The target is an AcrR family transcriptional regulator from Actinomycetes.

Target sequence: MASGEDSALIWTRPEPGSRRPRFTRDQIASTALAIADAEGFAAVSMRRIAADLGAGTMTLYHYVRTKDELVALMDDAIMGKVLIPDDEFPAHWYDALTVIATRTWTVLMRHPWALHSLRQAPVGPNAMRHFEQSLAALAGTDLDPPEKFALLSMVDDYVHGNVLRSAETHSAATPPPDDETAQAALRFAETQYSSGHFPHMQALFGDKDPHQVFPAHNPEARFHHGLTTLLTGAAQKLHLPRPATDAPREQID

Starting nanobody (VHH), numbered sequentially rather than by an antibody scheme: QVQLQESGGGLVQPGGSLRLSCAASGRTFGILAMSWFRQAPGKEREFVATALRSFRLTFYADSVQGRFTVSRDNAKNTVYLQMNSLKPEDTAVYYCAILGYDEGGELYNYWGQGTQVTVSS

Co-folded model of the target and the binder:
Amino acid sequence: MASGEDSALIWTRPEPGSRRPRFTRDQIASTALAIADAEGFAAVSMRRIAADLGAGTMTLYHYVRTKDELVALMDDAIMGKVLIPDDEFPAHWYDALTVIATRTWTVLMRHPWALHSLRQAPVGPNAMRHFEQSLAALAGTDLDPPEKFALLSMVDDYVHGNVLRSAETHSAATPPPDDETAQAALRFAETQYSSGHFPHMQALFGDKDPHQVFPAHNPEARFHHGLTTLLTGAAQKLHLPRPATDAPREQID
Amino acid sequence: QVQLQESGGGLVQPGGSLRLSCAASGRTFGILAMSWFRQAPGKEREFVATALRSFRLTFYADSVQGRFTVSRDNAKNTVYLQMNSLKPEDTAVYYCAILGYDEGGELYNYWGQGTQVTVSS
């Protein structure tokens, strides 16, 4: 049970109790997310949200008192999108973690600013429910509590790291180097590769076509491949049952 | 190798406050949870509080809920326990524990040596 102190946490403060409230916290959060998705997190302010809702800024302060409270609402709204409906929640631990991880990745990829900009948000109800669902995925396993924490942390770290790396990789903010800088980089690389100090890089890149080394980028397929590798490795190390891998595609007999 | 050093214990009057800290030395990989336990004389060690690294969740024993706050500084590999409204029954040796991995990649609980907290007039 929460301590009952509400100075720092919006979750301990009741929403305004009007019989006909003009707005809800959900509407405020949704508007804030739309601004951040379209224009970046820095564009989010109480004034801008009020304008988009057709309200005075002072009216919104009845619902959300500070920027920190707004951040908490935004984080919990994103976490709400991560939750798996009960009727879509798989029974097998592998499938359940796959669905949870995939939904989380998908939601965070739609809000690439969120992991960085909402990092300090206090935990809200949907974040707690997300952890509860993650534990439920492992409820039928023989894992002890440390093993459950380790597996869930491993999956969570993979998802978050993949999202953060994908956002950095696709940043278009860095302009291409000018010709002089590009030529200097080529000279540096040639000097390094011909030095004899990089036999493994030479073996990988040598005289090969870059498309032979680096196939076309597909972030969703790459995420899924890494997740599958992680979960099958965890199943082997932790002695968990794997899902049926012989789904009949070409099964004749 | 990981070593844990608790500090901040001492003698305090009922109703007072103390802040415990626990610093991990050495390079730790994959810290999953940082926790506090306590053991009063003649009693079994009991759970006090945990901070999970992932999910950003904290959990508390019922006996300390609302009075104690656990927090962590990941840059310093340090966990803190802010203890407010202390009672004589909080008197115990307080231990820091970290769930992580050993050099072989196996899950391991690292324990500190403990710090004494005494609440008395």

All structures and binding effects described here were computed, not measured in a laboratory.

## Trial 1: L107Y

L107Y greatly weakened predicted binding relative to the starting design, which remained the current lead. In the binder's CDR3, L107 had rested against target P146, E147 and A150. With tyrosine there, the complex could not be modelled reliably. A long, rigid ring may fit this patch less well than a compact aliphatic side chain.

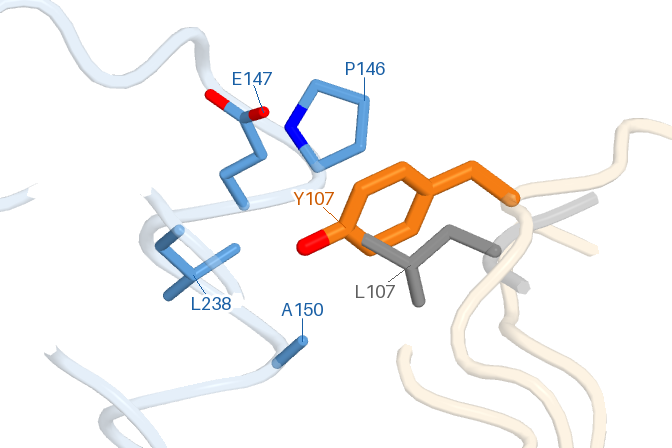
L107Y near target P146, E147, A150 and L238, with the old side chain in gray, the new one in orange and target residues in blue. Each close-up shows one of several predicted models, with close polar atoms joined by dashes; the discussion ignores those that don't recur across predictions.

## Trial 2: L57M

Compared with the current lead, the binder carrying L57M showed a gain in predicted affinity, and the substitution was kept. In CDR2, leucine had touched target V123 and F131; methionine retained F131 and exchanged V123 for M128. Its longer, unbranched chain probably adapted better to this hydrophobic surface.

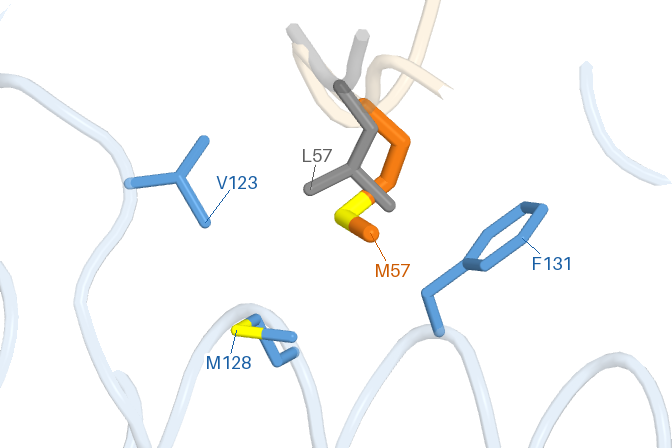
L57M with target V123, M128 and F131.

## Trial 3: L32I/F59I

L32I/F59I favored predicted binding, and both substitutions entered the current lead. Binder position 32, in CDR1, kept its contact with target A150, while position 59, in CDR2, kept target F131. Both isoleucines also reached target F149. Closer hydrophobic packing around that ring is a plausible explanation, although neither substitution can be credited separately.

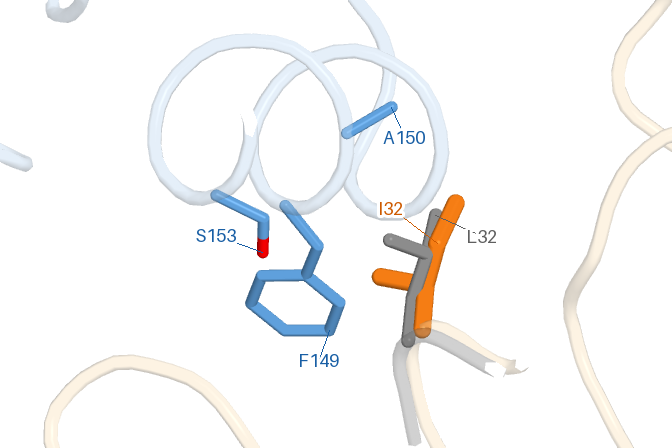
L32I with target F149, A150 and S153.

## Trial 4: F55Y

For F55Y, the computed verdict was strongly unfavorable, and the current lead stood. In CDR2, F55 had nestled among target H130, F131, S134, L152 and D156. Tyrosine preserved these contacts and added a hydrogen bond to the L152 backbone.

Next door, however, binder R56 lost its salt bridge to target D75, gaining instead a hydrogen bond to the backbone of target L118 and contact with R119. In this setting, accommodating the hydroxyl may have cost a valuable charge pair. A substitution has to be judged by its effect on its neighbors too.

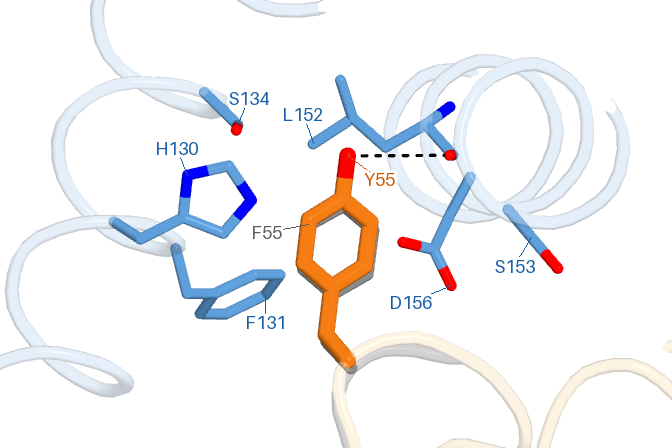
F55Y with target H130, F131, S134, L152, S153 and D156.

## Trial 5: I32L/F55Y/L99V

I32L/F55Y/L99V was predicted to be very unfavorable for binding and was discarded. Binder L32 retained target A150, and the shorter V99 in CDR3 retained target P146, but both lost F149. Binder Y55 formed no hydrogen bond and no longer touched target S134. Thinner packing around F149 may have contributed, but F55Y alone had already produced a large predicted loss.

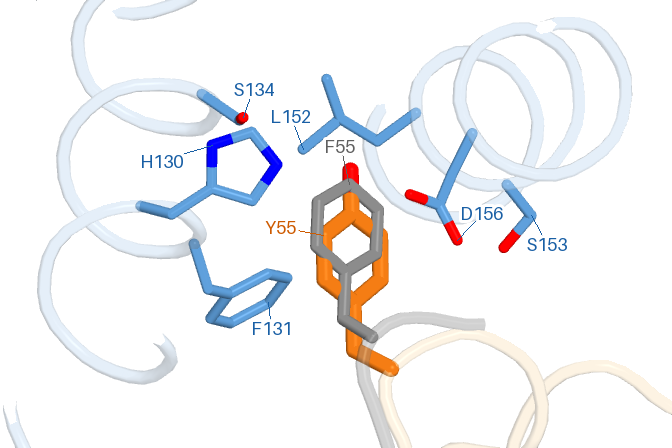
F55Y with target H130, F131, S134, L152, S153 and D156.

## Trial 6: F55L/R56K

The predicted effect of F55L/R56K was much weaker binding, so neither was kept. In the current lead, F55 filled the site beside target H130 and F131, while R56 paired with target D75, hydrogen-bonded to the A121 backbone and touched V123. The variant had no dependable binding geometry. Leucine lacks the broad aromatic face, and lysine keeps the charge without arginine's spread of hydrogen-bond donors; either could have mattered.

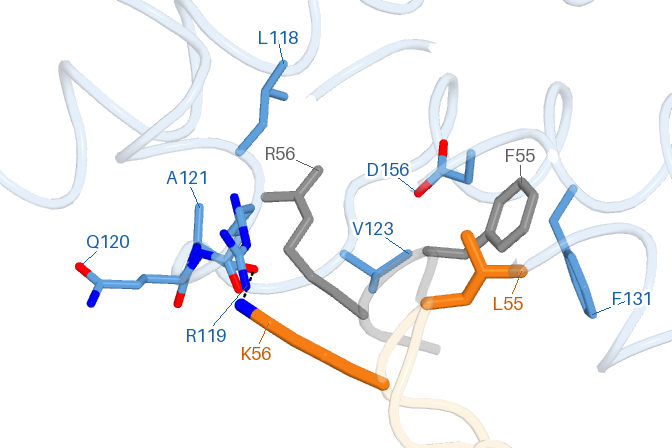
F55L/R56K with target L118, R119, Q120, A121, V123, F131 and D156.

## Trial 7: S54A/F55Y/Y108R

S54A/F55Y/Y108R improved predicted binding, and this variant became the current lead. In CDR2, alanine gave up the hydrogen bonds from binder S54 to target S153 and D157 but stayed against S153 and D156. Y55 kept the phenylalanine's contacts and hydrogen-bonded to target S134, while binder R56 retained its salt bridge. Position 108, in CDR3, had no persistent target contact before or after.

The same tyrosine had fared poorly alone, so its effect depended on S54A, Y108R or both. Perhaps removing the serine's hydrogen bonds let the loop settle with the tyrosine hydroxyl facing S134.

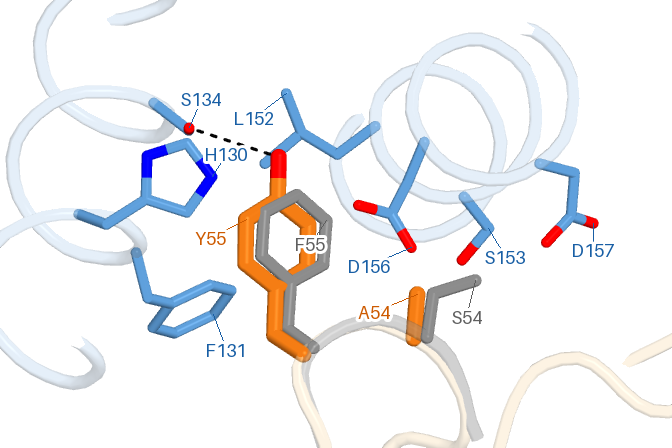
F55Y and S54A with target H130, F131, S134, L152, S153, D156 and D157.

## Trial 8: R56G/L107Q

Against the current lead, the binder carrying R56G/L107Q showed a large loss of predicted affinity and was set aside. No trustworthy complex emerged. Glycine removed the side chain that had reached target D75, A121 and V123, and glutamine placed a polar amide where leucine had met target P146, E147 and A150. Either change could explain the result.

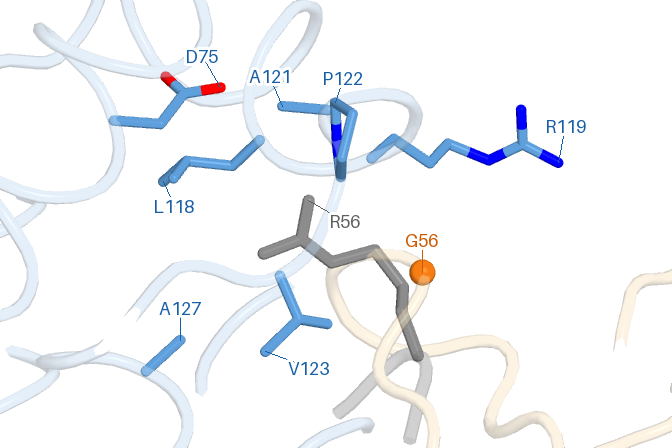
R56G with target D75, L118, R119, A121, P122, V123 and A127.

## Trial 9: T50S/L99M/Y101R

T50S/L99M/Y101R strongly disfavored modelled binding and was not adopted. Binder T50, in CDR2, had only grazed target F149, as Y101, in CDR3, had grazed A150 and M154. Binder L99 had sat against target P146 and F149. The variant's placement was uncertain, so no new contacts could be assigned. Altered shape at 99 or a charge near hydrophobic surface at 101 might have been responsible.

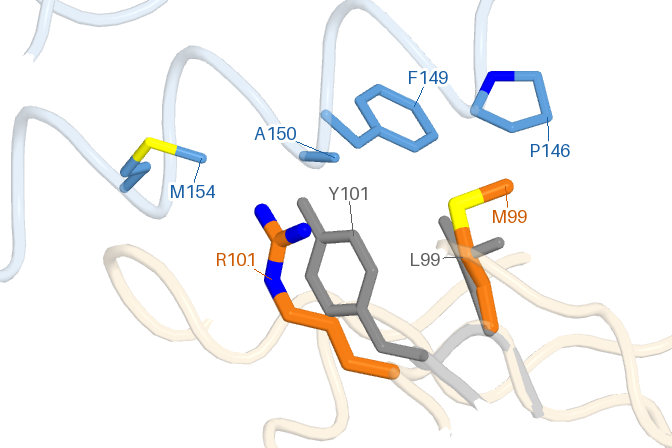
L99M/Y101R, laid onto the earlier design's pose, with target P146, F149, A150 and M154.

## Trial 10: L52Y/Y101F/E106P

For L52Y/Y101F/E106P, the predicted verdict was heavily unfavorable, leaving the current lead unchanged. The variant could not be positioned with confidence. In CDR2, L52 had contacted target F131 and F149, where tyrosine may have been too bulky. In CDR3, proline removed the charge that paired E106 with target K237 and would also constrain the backbone. Y101F merely removed a hydroxyl from a marginal contact, though its effect was not isolated.

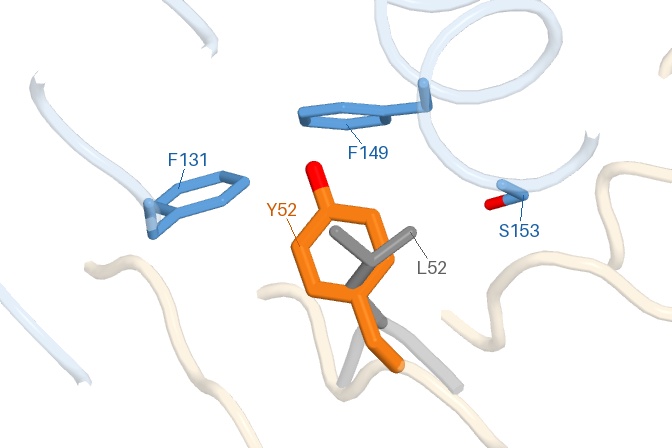
L52Y, laid onto the earlier design's pose, with target F131, F149 and S153.

## Trial 11: I32L/Y55F/I59F

I32L/Y55F/I59F was computed to be unfavorable for binding, and these returns to the starting residues were rejected. Binder L32 and F59 kept target A150 and F131, respectively, but both lost F149. Binder F55 stayed in its site without the hydrogen bond to target S134. The result was consistent with those interactions being useful, without separating their contributions.

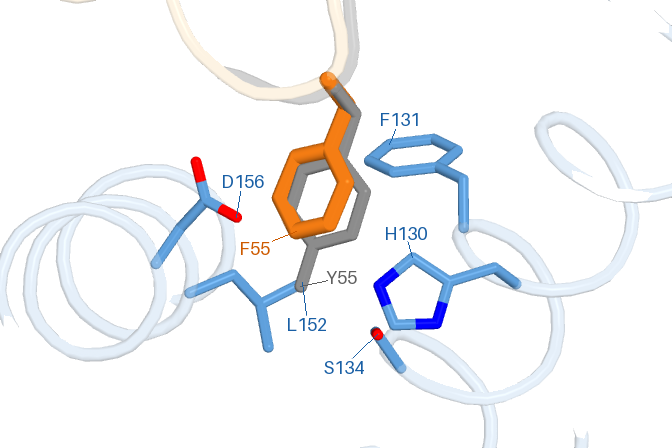
Y55F with target H130, F131, S134, L152 and D156.

## Trial 12: L52Y/L99I/L107F

With L52Y/L99I/L107F, binding was expected to become far weaker, and the current lead was retained. The three binder leucines had together covered target F131, P146, E147, F149 and A150; their replacements yielded no credible complex. All three new side chains were largely hydrophobic, suggesting that shape mattered: two added rings, and isoleucine moved a branch closer to the backbone.

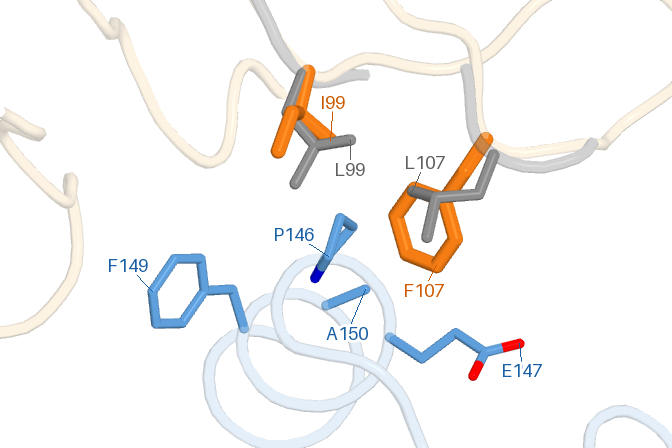
L107F and L99I, laid onto the earlier design's pose, with target P146, E147, F149 and A150.

## Trial 13: Y55N/L107F

Y55N/L107F sharply weakened predicted binding and was dropped. The modelled binding arrangement was again unreliable. Asparagine can form hydrogen bonds, but it probably could not fill the space Y55 had occupied among target H130, F131, S134 and L152. Phenylalanine at binder position 107 may also have crowded target P146 and A150.

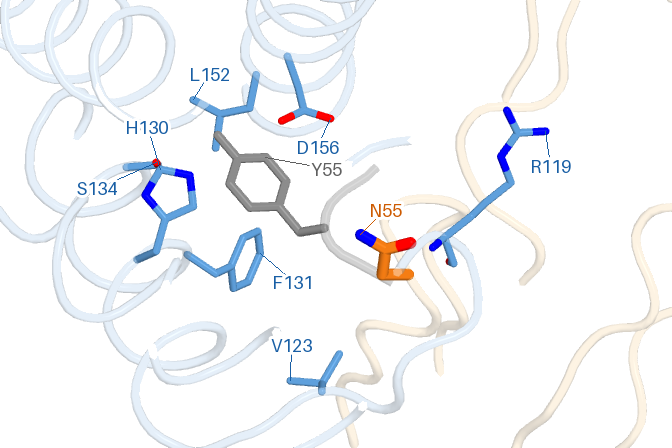
Y55N, laid onto the earlier design's pose, with target R119, V123, H130, F131, S134, L152 and D156.

## Trial 14: G105D/E106F/L107Y

Compared with the current lead, the binder carrying G105D/E106F/L107Y showed a steep fall in predicted affinity and was not kept. In CDR3, G105 had brushed target K237, and E106 had formed a salt bridge with it. The acidic group now sat one position earlier, but without a convincing complex there was no evidence that it restored the pairing. L107Y, already damaging alone in the starting design, could have accounted for the loss.

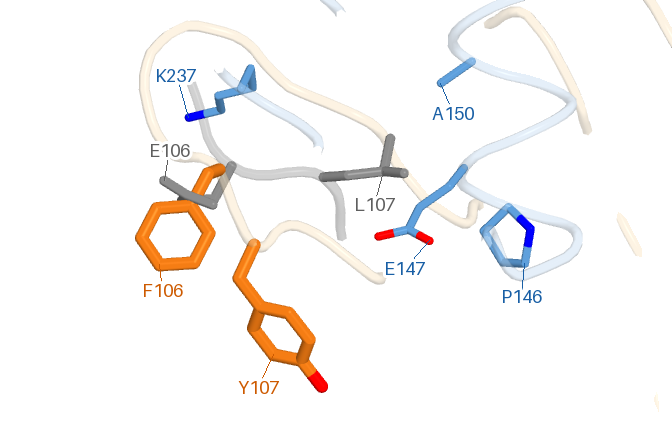
L107Y and E106F, laid onto the earlier design's pose, with target P146, E147, A150 and K237.

## What the predictions favor

The best design came from trial 7 and carried L32I/S54A/F55Y/L57M/F59I/Y108R. Its interface was modelled with confidence, and its predicted binding was far better than that of the starting design.

Final sequence: QVQLQESGGGLVQPGGSLRLSCAASGRTFGIIAMSWFRQAPGKEREFVATALRAYRMTIYADSVQGRFTVSRDNAKNTVYLQMNSLKPEDTAVYYCAILGYDEGGELRNYWGQGTQVTVSS

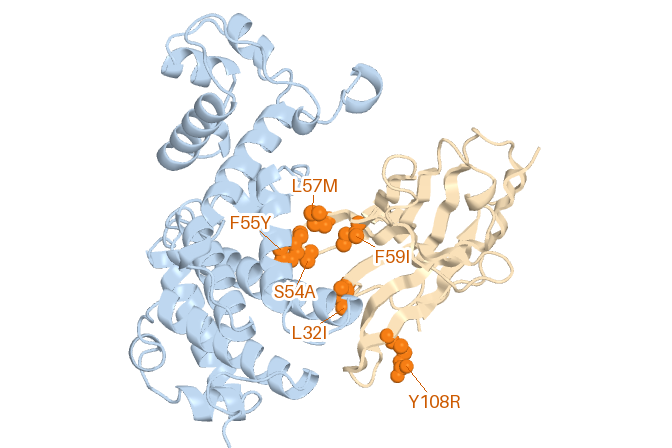
The final complex, with the target in pale blue, the binder in pale orange and side chains that differ from the start as orange spheres.

The predictions favor aliphatic side chains around target F131 and F149: binder I32, L52, I59 and L99, with flexible M57 reaching target M128. At binder position 55, they favor an aromatic ring, with tyrosine hydrogen-bonding to target S134 preferred only in the company of small A54 and R108. Binder L107 suited the patch formed by target P146, E147 and A150. The best design also kept two salt bridges, binder R56 to target D75 and binder E106 to target K237.

The predictions argue against tyrosine at binder position 107, and against F55Y without its accompanying substitutions. On weaker evidence, from combined substitutions only, they also discourage phenylalanine or glutamine at 107, tyrosine at 52, a nonaromatic residue at 55, replacing R56, L99 or E106, and giving up contact with target F149.